# Designing a nanobody against quinol monooxygenase YgiN

The target is quinol monooxygenase YgiN from Microbacterium, possibly one domain of it: MIRTILTFDVPLDRIDSILDAYEREDILQRSMDEAGGVAADISVATDGSGRVLVTALWPDEAAYQRWVDNPFRAESNGRLGELMNGVVGVGQTFRVMSGAEG

The starting nanobody, numbered sequentially along its chain, is: QVQLQESGGGLVQAGGSLRLSCAASGNTSDIRIMGWYRQAPGKEREFVASINRAGDTNYADSVKGRFTISRDNAKNTVYLQMNSLKPEDTAVYYCAVDGDRGLPLFGGFDYWGQGTQVTVSS

This is the structural model for those sequences.
């Protein structure tokens, strides 16, 4: 299993609009459907900093690469591009070694 | 860094054709997806078409069958062939490229051109 994360910092007054755009464009679910991902979520830091965390879980690195190379990924960027003006995410990839479910 | 240079815009009568080009220069080895967007006066910028390195494409419904995106990976250049143009296609057209930062999440394109005007007269 591979876990990917994206963190980015946005002005506090844009957080709600960015979350709304993710929902309207169905970005999390489409990334799972288009590339065979397992799960994804978007979270906001509880400390009021404006940090947003987006995570996804993939069965393997090939599934993640199918999403990275998917031209659908560009479809929402017109609206998101305006909202994300000047904001660039930092991405990381992890191999999942152990886990638990509640 | 990546710089984008658009060309090919202009004035054309309805039913006509234009071909837009956008050449990328600088650190281009990380470019994965190239695309075209447009913004008409008083409207939000909207997606037109995209293409990945393998040549897989995606189009907005409003342009399917009329516009064709293609790319030349050796020249790092993307093209938009626009046929059967309509007055509602009038907009500033922007080239954009996605680098390494397009993880499983949409964070916008990394680099954008300055835009080229397309005007379609009735």
């Amino acid at each position: 299993m591979i876990r990917t994360i994206l963190t980015f910092d946005v002005p506090l007054d844009r957080i709600d609009s960015i979350l709304d755009a993710y929902e309207r464009e169905d970005i999390l679910q489409r990334s799972m459907d288009e590339a065979g991902g397992v799960a994804a979520d978007i979270s906001v830091a509880t400390d009021g900093s404006g940090r947003v965390l987006v995570t996804a879980l993939w069965p393997d690195e090939a599934a993640y690469q199918r999403w990275v190379d998917n031209p659908f990924r560009a479809e929402s960027n017109g609206r998101l591009g305006e909202l994300m003006n000047g904001v660039v995410g930092v991405g990381q990839t992890f191999r999942v070694m152990s886990g638990a479910e509640g | 860094q990546v710089q984008l240079q658009e060309s090919g815009g202009g004035l054309v009568q309805a039913g006509g054709s234009l071909r837009l080009s956008c050449a990328a220069s600088g650190n281009t080895s990380d470019i994965r997806i190239m695309g075209w967007y447009r913004q008409a006066p008083g409207k939000e910028r909207e997606f037109v078409a995209s293409i990945n390195r393998a040549g897989d494409t995606n189009y907005a419904d409003s342009v399917k069958g009329r516009f064709t995106i293609s790319r030349d990976n050796a020249k790092n250049t993307v093209y938009l062939q626009m046929n059967s143009l309509k007055p509602e296609d009038t907009a500033v057209y922007y080239c954009a490229v996605d680098g390494d930062r397009g993880l499983p999440l949409f964070g916008g394109f990394d680099y954008w051109g300055q835009g080229t005007q397309v005007t379609v007269s009735s």

The site has two parts. The nanobody's CDR1, CDR2 and framework lie along a mostly helical stretch of the target, from Val68 to Glu82. CDR3 reaches a largely nonpolar area that includes the target's Leu6, Tyr22, Val54 and Trp67.

All structures and binding effects here are computed and would need experimental confirmation. Each round makes substitutions in the current lead, the best nanobody so far, and is judged against it.

## Round 1: Met50, Asn103, Asp104

We put methionine in place of Ser50, asparagine in place of Leu103 and aspartate in place of Pro104. Ser50 hydrogen-bonds to the target's Pro71 backbone. Leu103 packs against target Leu6, Tyr64 and Gly91, while Pro104 meets Tyr64 and bonds through its backbone to Trp67.

The variant ranks worse and cannot be placed reliably. Polar groups may suit this greasy patch poorly, though Met50 could also contribute.

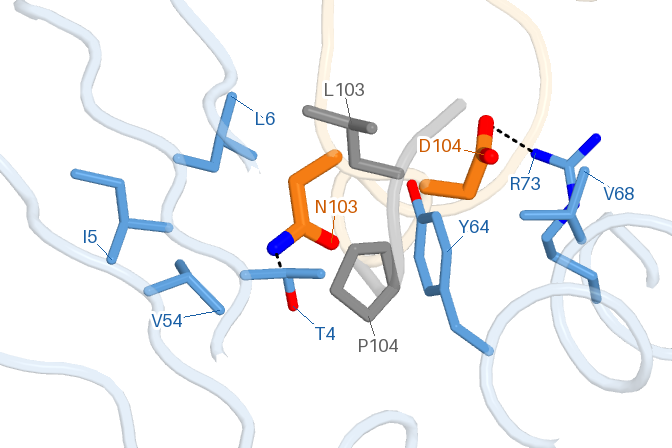
Asn103 and Asp104 near target Leu6 and Tyr64, with old side chains gray, new ones orange and target residues blue. Each close-up shows one of several predicted models, with close polar atoms joined by dashes; the discussion ignores those that don't recur across predictions.

## Round 2: Gln52

Glutamine goes in place of Asn52, which hydrogen-bonds to the backbone of target Asp69.

This is expected to hurt, and the binding arrangement becomes uncertain. Glutamine keeps the amide but adds a carbon, so the bond probably depends on reach.

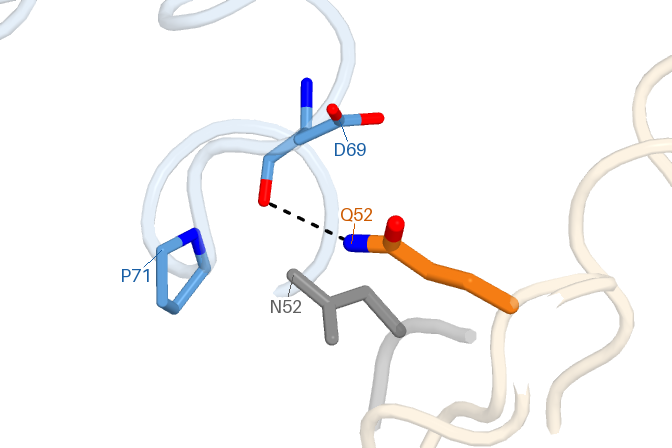
Gln52 beside target Asp69 and Pro71.

## Round 3: Leu56, Gly98, Ser105

Next come leucine in place of Asp56, glycine in place of Asp98 and serine in place of Leu105. The originals respectively touch target Pro71, form a salt bridge with Arg73 and contact Val54.

Predicted affinity is lower, with no dependable pose. Losing the salt bridge is a plausible cause, but it is not tested alone.

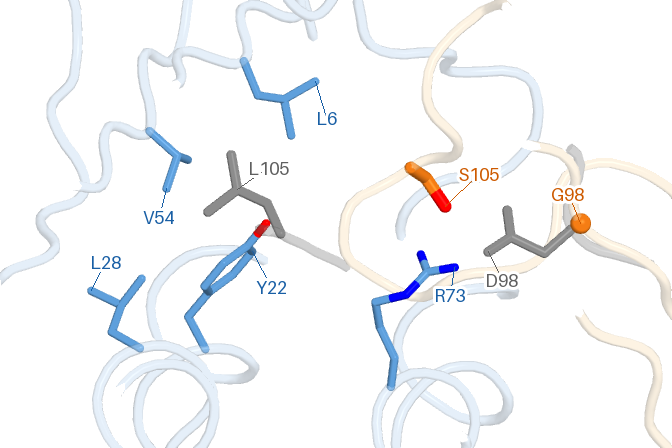
Ser105 and Gly98, overlaid on the earlier pose, with target Val54 and Arg73.

## Round 4: Arg33, Asn107, Asp109

This round has arginine in place of Ile33, asparagine in place of Gly107 and aspartate in place of Phe109. Ile33 rests against target Arg73 and Phe109 against Ala74 and Asn77; Gly107 has no steady partner.

The set is predicted to be harmful, and its placement is unresolved. Charge repulsion at Arg73 or the missing aromatic ring could be responsible.

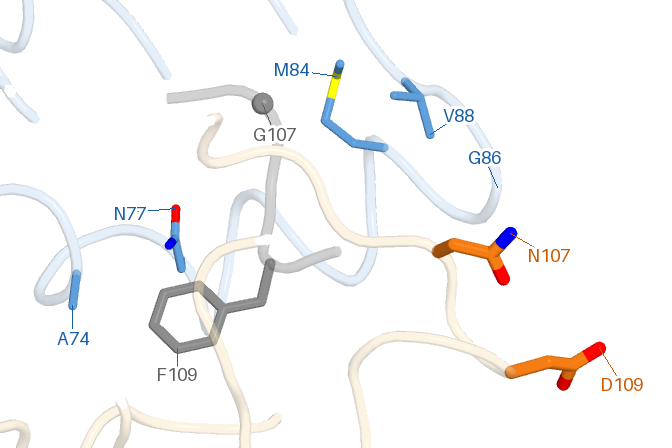
Asn107 and Asp109, overlaid on the earlier pose, near target Ala74, Asn77 and Met84.

## Round 5: Thr33

We try threonine in place of Ile33, the neighbor of target Arg73.

It ranks worse, without a trustworthy pose. Smaller and more polar, threonine probably covers the arginine's hydrocarbon stem less well.

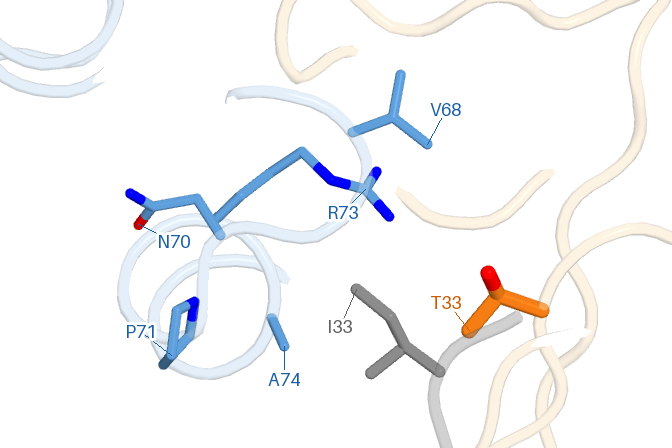
Thr33 near target Pro71 and Arg73.

## Round 6: Leu32, Thr50, Tyr101

Here we have leucine in place of Arg32, threonine in place of Ser50 and tyrosine in place of Arg101. Arg32 contacts target Val68, Ser50 bonds to Pro71, and Arg101 only grazes Val88 and Gly89.

Together they are expected to hurt. No clear complex emerges to show why.

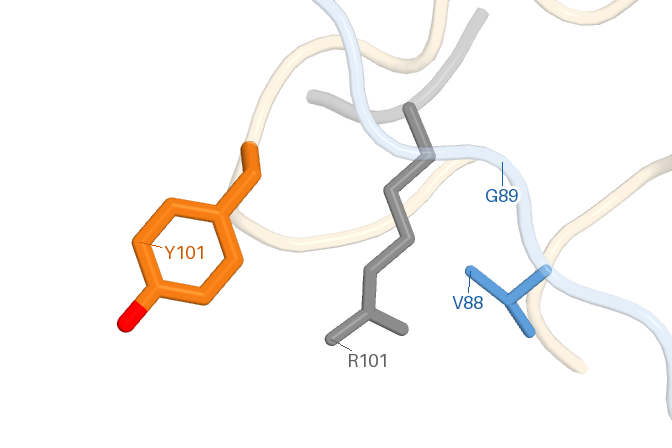
Tyr101, overlaid on the earlier pose, near target Val88 and Gly89.

## Round 7: Asp50

Aspartate goes in place of Ser50, the hydrogen-bond partner of the target's Pro71 backbone.

Predicted affinity is far lower, and the pose is unreliable. Serine can donate a hydrogen bond to a backbone carbonyl, whereas a carboxylate cannot and may be costly to bury.

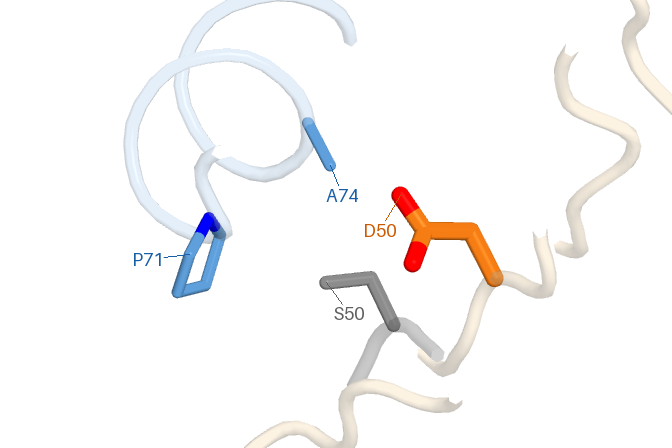
Asp50 beside target Pro71 and Ala74.

## Round 8: Tyr56, Phe57, Ser109

We combine tyrosine in place of Asp56, phenylalanine in place of Thr57 and serine in place of Phe109. Asp56 leans on target Pro71, which Thr57 brushes, and Phe109 covers Ala74 and Asn77.

This ranks far worse and has no settled position. The new rings may crowd Pro71, or serine may leave a gap.

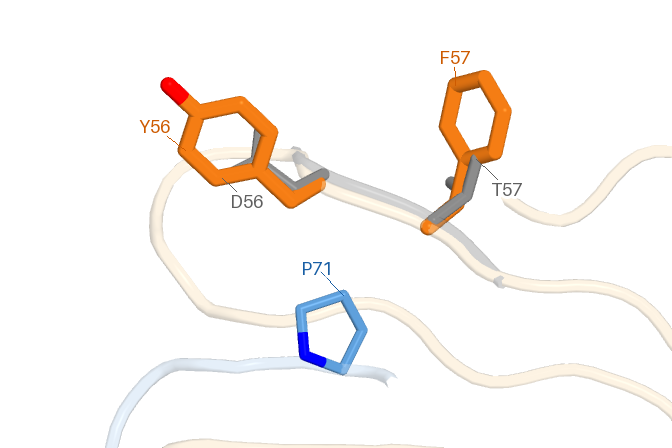
Tyr56 and Phe57, overlaid on the earlier pose, around target Pro71.

## Round 9: Tyr101, Glu103, Asp106

CDR3 receives tyrosine in place of Arg101, glutamate in place of Leu103 and aspartate in place of Phe106. Arg101 skims the target, Leu103 sits against its Leu6, Tyr64 and Gly91, and Phe106 touches Leu80 and bonds through its backbone to Tyr22.

The combination is predicted to be very harmful, leaving no credible pose. Burying acids among nonpolar residues is a likely cost.

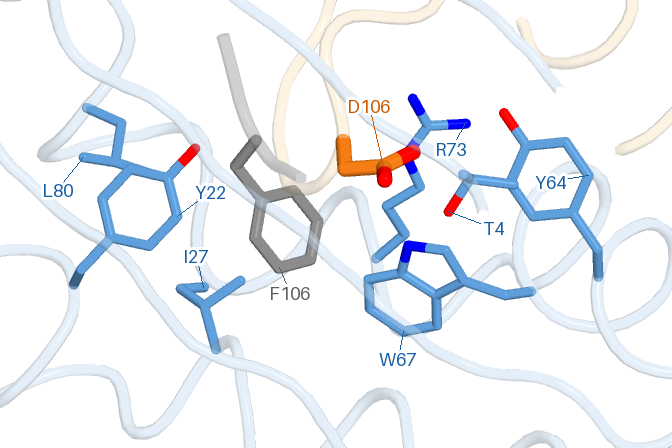
Asp106 near target Tyr22 and Leu80.

## Round 10: Ala58

Alanine goes in place of Asn58, which touches target Pro71 and hydrogen-bonds to Glu75.

The substitution is expected to help, and the variant becomes the current lead. Ala58 gives up the bond but packs against target Pro71 and Phe72. An exposed hydrogen bond competes with water, so a close nonpolar fit may be worth more.

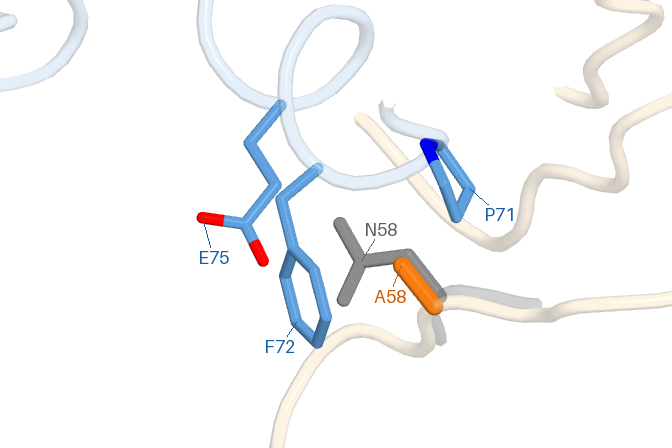
Ala58 with target Pro71, Phe72 and Glu75.

## Round 11: Pro102

We put proline in place of Gly102, which lightly touches target Leu6 and Gly91.

This is predicted to be harmless but no improvement, so it is not kept. Pro102 meets target Val68 and Arg73. The nanobody's Pro104 gains packing and its Arg32 gains a salt bridge to target Asp69, while its Glu44 loses one to Arg24. These changes may cancel.

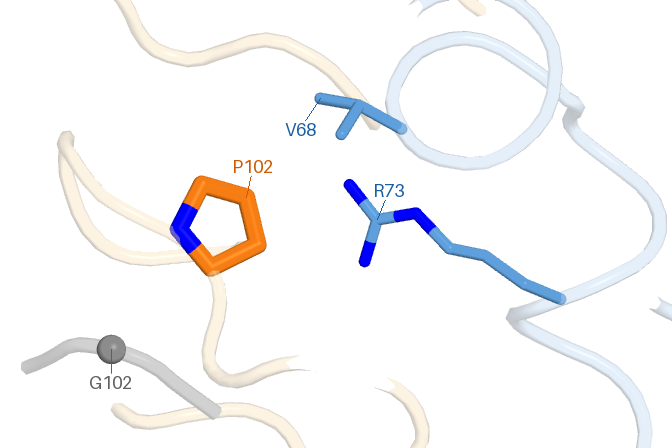
Pro102 by target Val68 and Arg73, with the old binder overlaid on the new pose.

## Round 12: Tyr33

Tyrosine goes in place of Ile33, which in the current lead contacts target Asp69 and Arg73.

The variant ranks far worse, with its placement in doubt. A broad, rigid ring may not fit here.

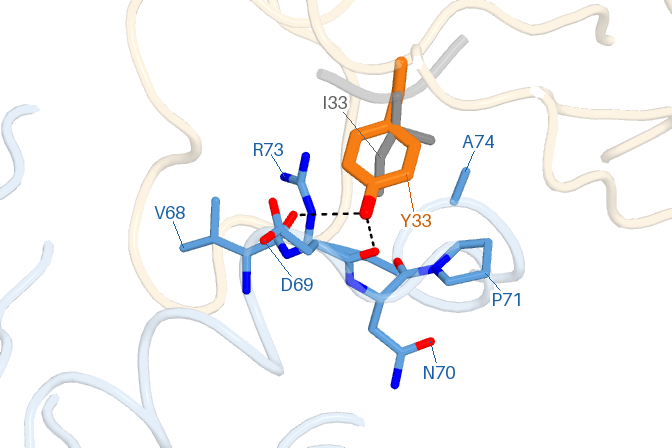
Tyr33 near target Asp69 and Arg73.

## Round 13: Glu33

Now we try glutamate in place of Ile33, against the same two target residues.

It is expected to hurt greatly, and no firm pose results. Although target Arg73 offers an opposite charge, Asp69 is close too, and nonpolar packing is probably lost.

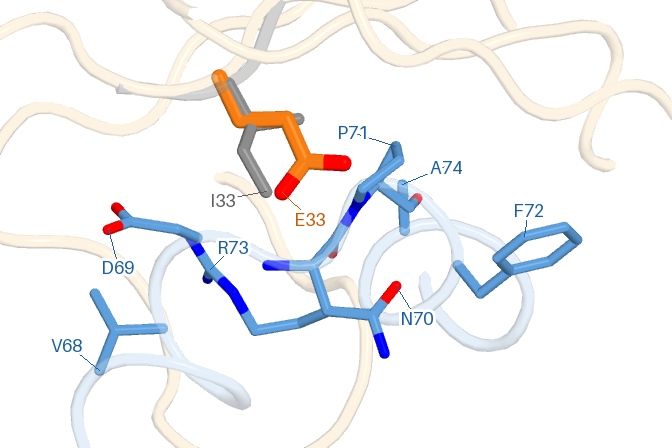
Glu33 near target Asp69 and Arg73.

## Round 14: Lys33, Ala57, Trp106

This variant has lysine in place of Ile33, alanine in place of Thr57 and tryptophan in place of Phe106. Ile33 contacts target Asp69 and Arg73, Thr57 grazes Pro71 and Phe72, and Phe106 now lies against Leu6 and Val54.

Predicted affinity is much lower, and the arrangement is unclear. Charge at position 33 or bulk at 106 could explain it.

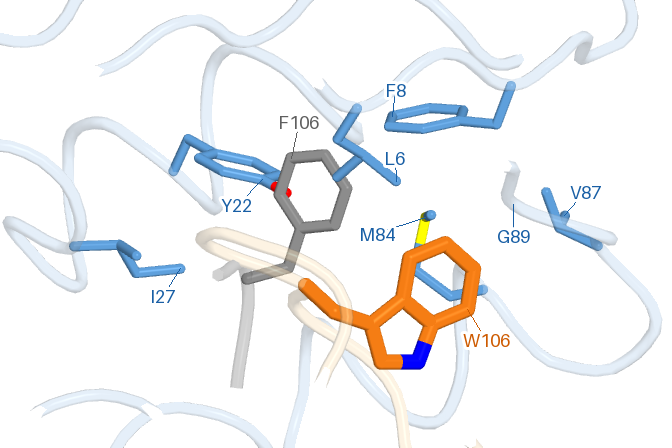
Trp106 near target Leu6, Phe8 and Tyr22.

## Round 15: Asn32, Met33, Gly105

We put asparagine in place of Arg32, methionine in place of Ile33 and glycine in place of Leu105. Arg32 touches target Val68 but sits near the like-charged Arg73. Ile33 meets Asp69 and Arg73, while Leu105 contacts target Val54 and Ala56 and bonds through its backbone to Trp67.

The trio ranks better and is carried forward. Asn32 hydrogen-bonds to target Asp69, Met33 adds contact with Pro71, and Gly105 keeps the Trp67 bond. Nearby, Leu103 gains packing on target Thr4 and Tyr64 and Pro104 a backbone bond to Tyr64, though Phe106 leaves Leu6. Reduced repulsion, methionine's flexibility and a resettled loop may each contribute; none is isolated.

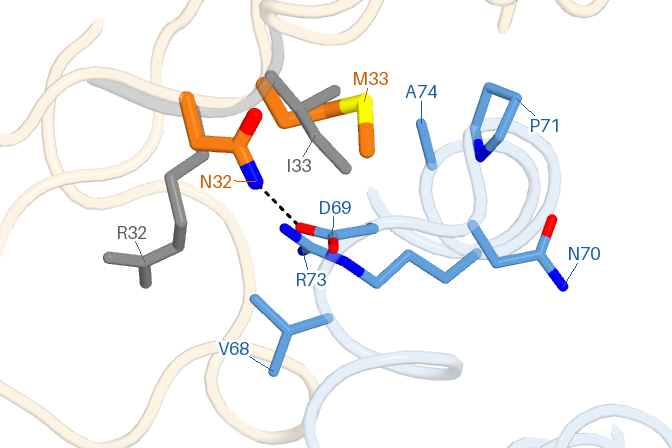
Met33 and Asn32 with target Asp69, Pro71 and Arg73.

## Round 16: Arg105

Arginine goes in place of Gly105, whose backbone bonds to target Trp67.

Predicted affinity is lower. Arg105 only skims target Tyr64, Trp67 and Arg73. Phe106 gains contact with Tyr22, but Leu103 loses Thr4 and Leu6, and Pro104 loses its Tyr64 bond. The long, charged side chain seems to unseat the loop.

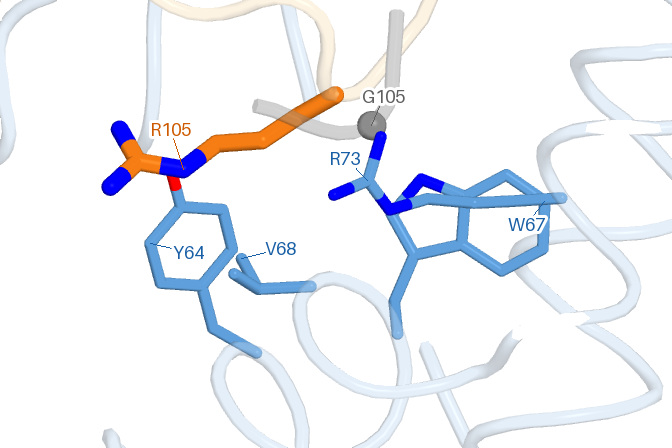
Arg105 near target Tyr64, Trp67 and Arg73.

## Round 17: Ile107

We try isoleucine in place of Gly107, which lies loosely by target Leu6, Tyr22, Leu80 and Met84.

This is predicted to be harmful. Ile107 packs against target Leu6, Phe8 and Met84, yet Leu103 loses Thr4 and Tyr64, and the nanobody's Arg45 loses its backbone bond to Glu82. Filling this space apparently displaces more useful contacts.

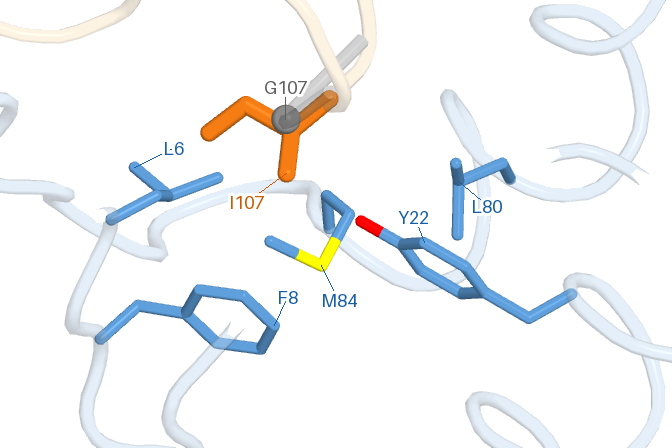
Ile107 among target Leu6, Phe8 and Met84.

## Round 18: Ile33, Asp102, Tyr107

Here we use isoleucine in place of Met33, aspartate in place of Gly102 and tyrosine in place of Gly107. Met33 spans target Asp69, Pro71 and Arg73; both glycines touch the target only lightly.

The variant ranks worse. Ile33 retains only target Arg73, Asp102 finds no steady partner, and Tyr107 meets Ile27 and Trp67. The framework's Gln39 and Arg45 lose their bonds to target Glu82. Bulk at 107 may again shift the nanobody, though the three effects cannot be separated.

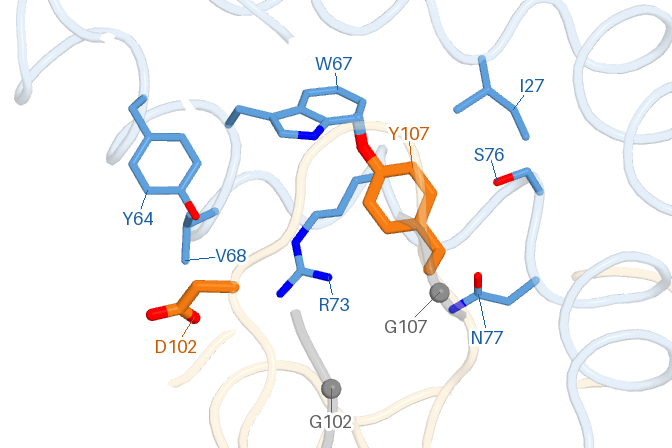
Tyr107 and Asp102 with target Ile27, Trp67 and Arg73, the old binder overlaid on the new pose.

## The resulting design

The best design comes from round 15 and carries Asn32, Met33, Ala58 and Gly105: QVQLQESGGGLVQAGGSLRLSCAASGNTSDINMMGWYRQAPGKEREFVASINRAGDTAYADSVKGRFTISRDNAKNTVYLQMNSLKPEDTAVYYCAVDGDRGLPGFGGFDYWGQGTQVTVSS

It ranks far better than the starting nanobody, with moderate confidence in its predicted interface.

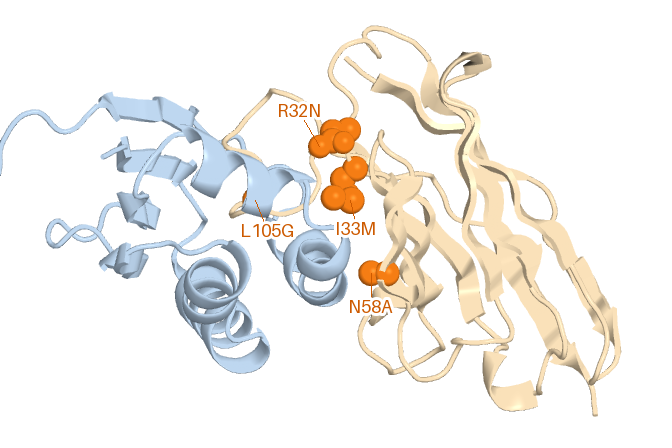
The final complex, with the target pale blue, the binder pale orange and substituted side chains as orange spheres.

## What this target wants

Along the target's Asp69 to Arg73 stretch, the predictions favor precise fit. Ser50 and Asn52 supply short hydrogen-bonding side chains, position 58 suits a small nonpolar one, and position 33 suits an aliphatic one, isoleucine or methionine. Neutral Asn32 bonds to target Asp69, and acidic Asp98 pairs with Arg73.

In CDR3, the predictions favor nonpolar Leu103, Pro104 and Phe106, with glycines at 105 and 107, although the first three were changed only in combinations. Phe106 ends up among the target's Leu28, Val54, Ala56, Trp58 and Trp67. The framework contributes untested contacts: Tyr37 and Phe47 around target Ala74, Gln39 and Arg45 with Glu82, and Glu44 with Arg24 and Arg79.

The predictions argue against acids at 33 or 50, threonine or tyrosine at 33, a longer amide at 52, arginine at 105 and bulk at 107. A new contact is expected to help only if it outweighs what it displaces.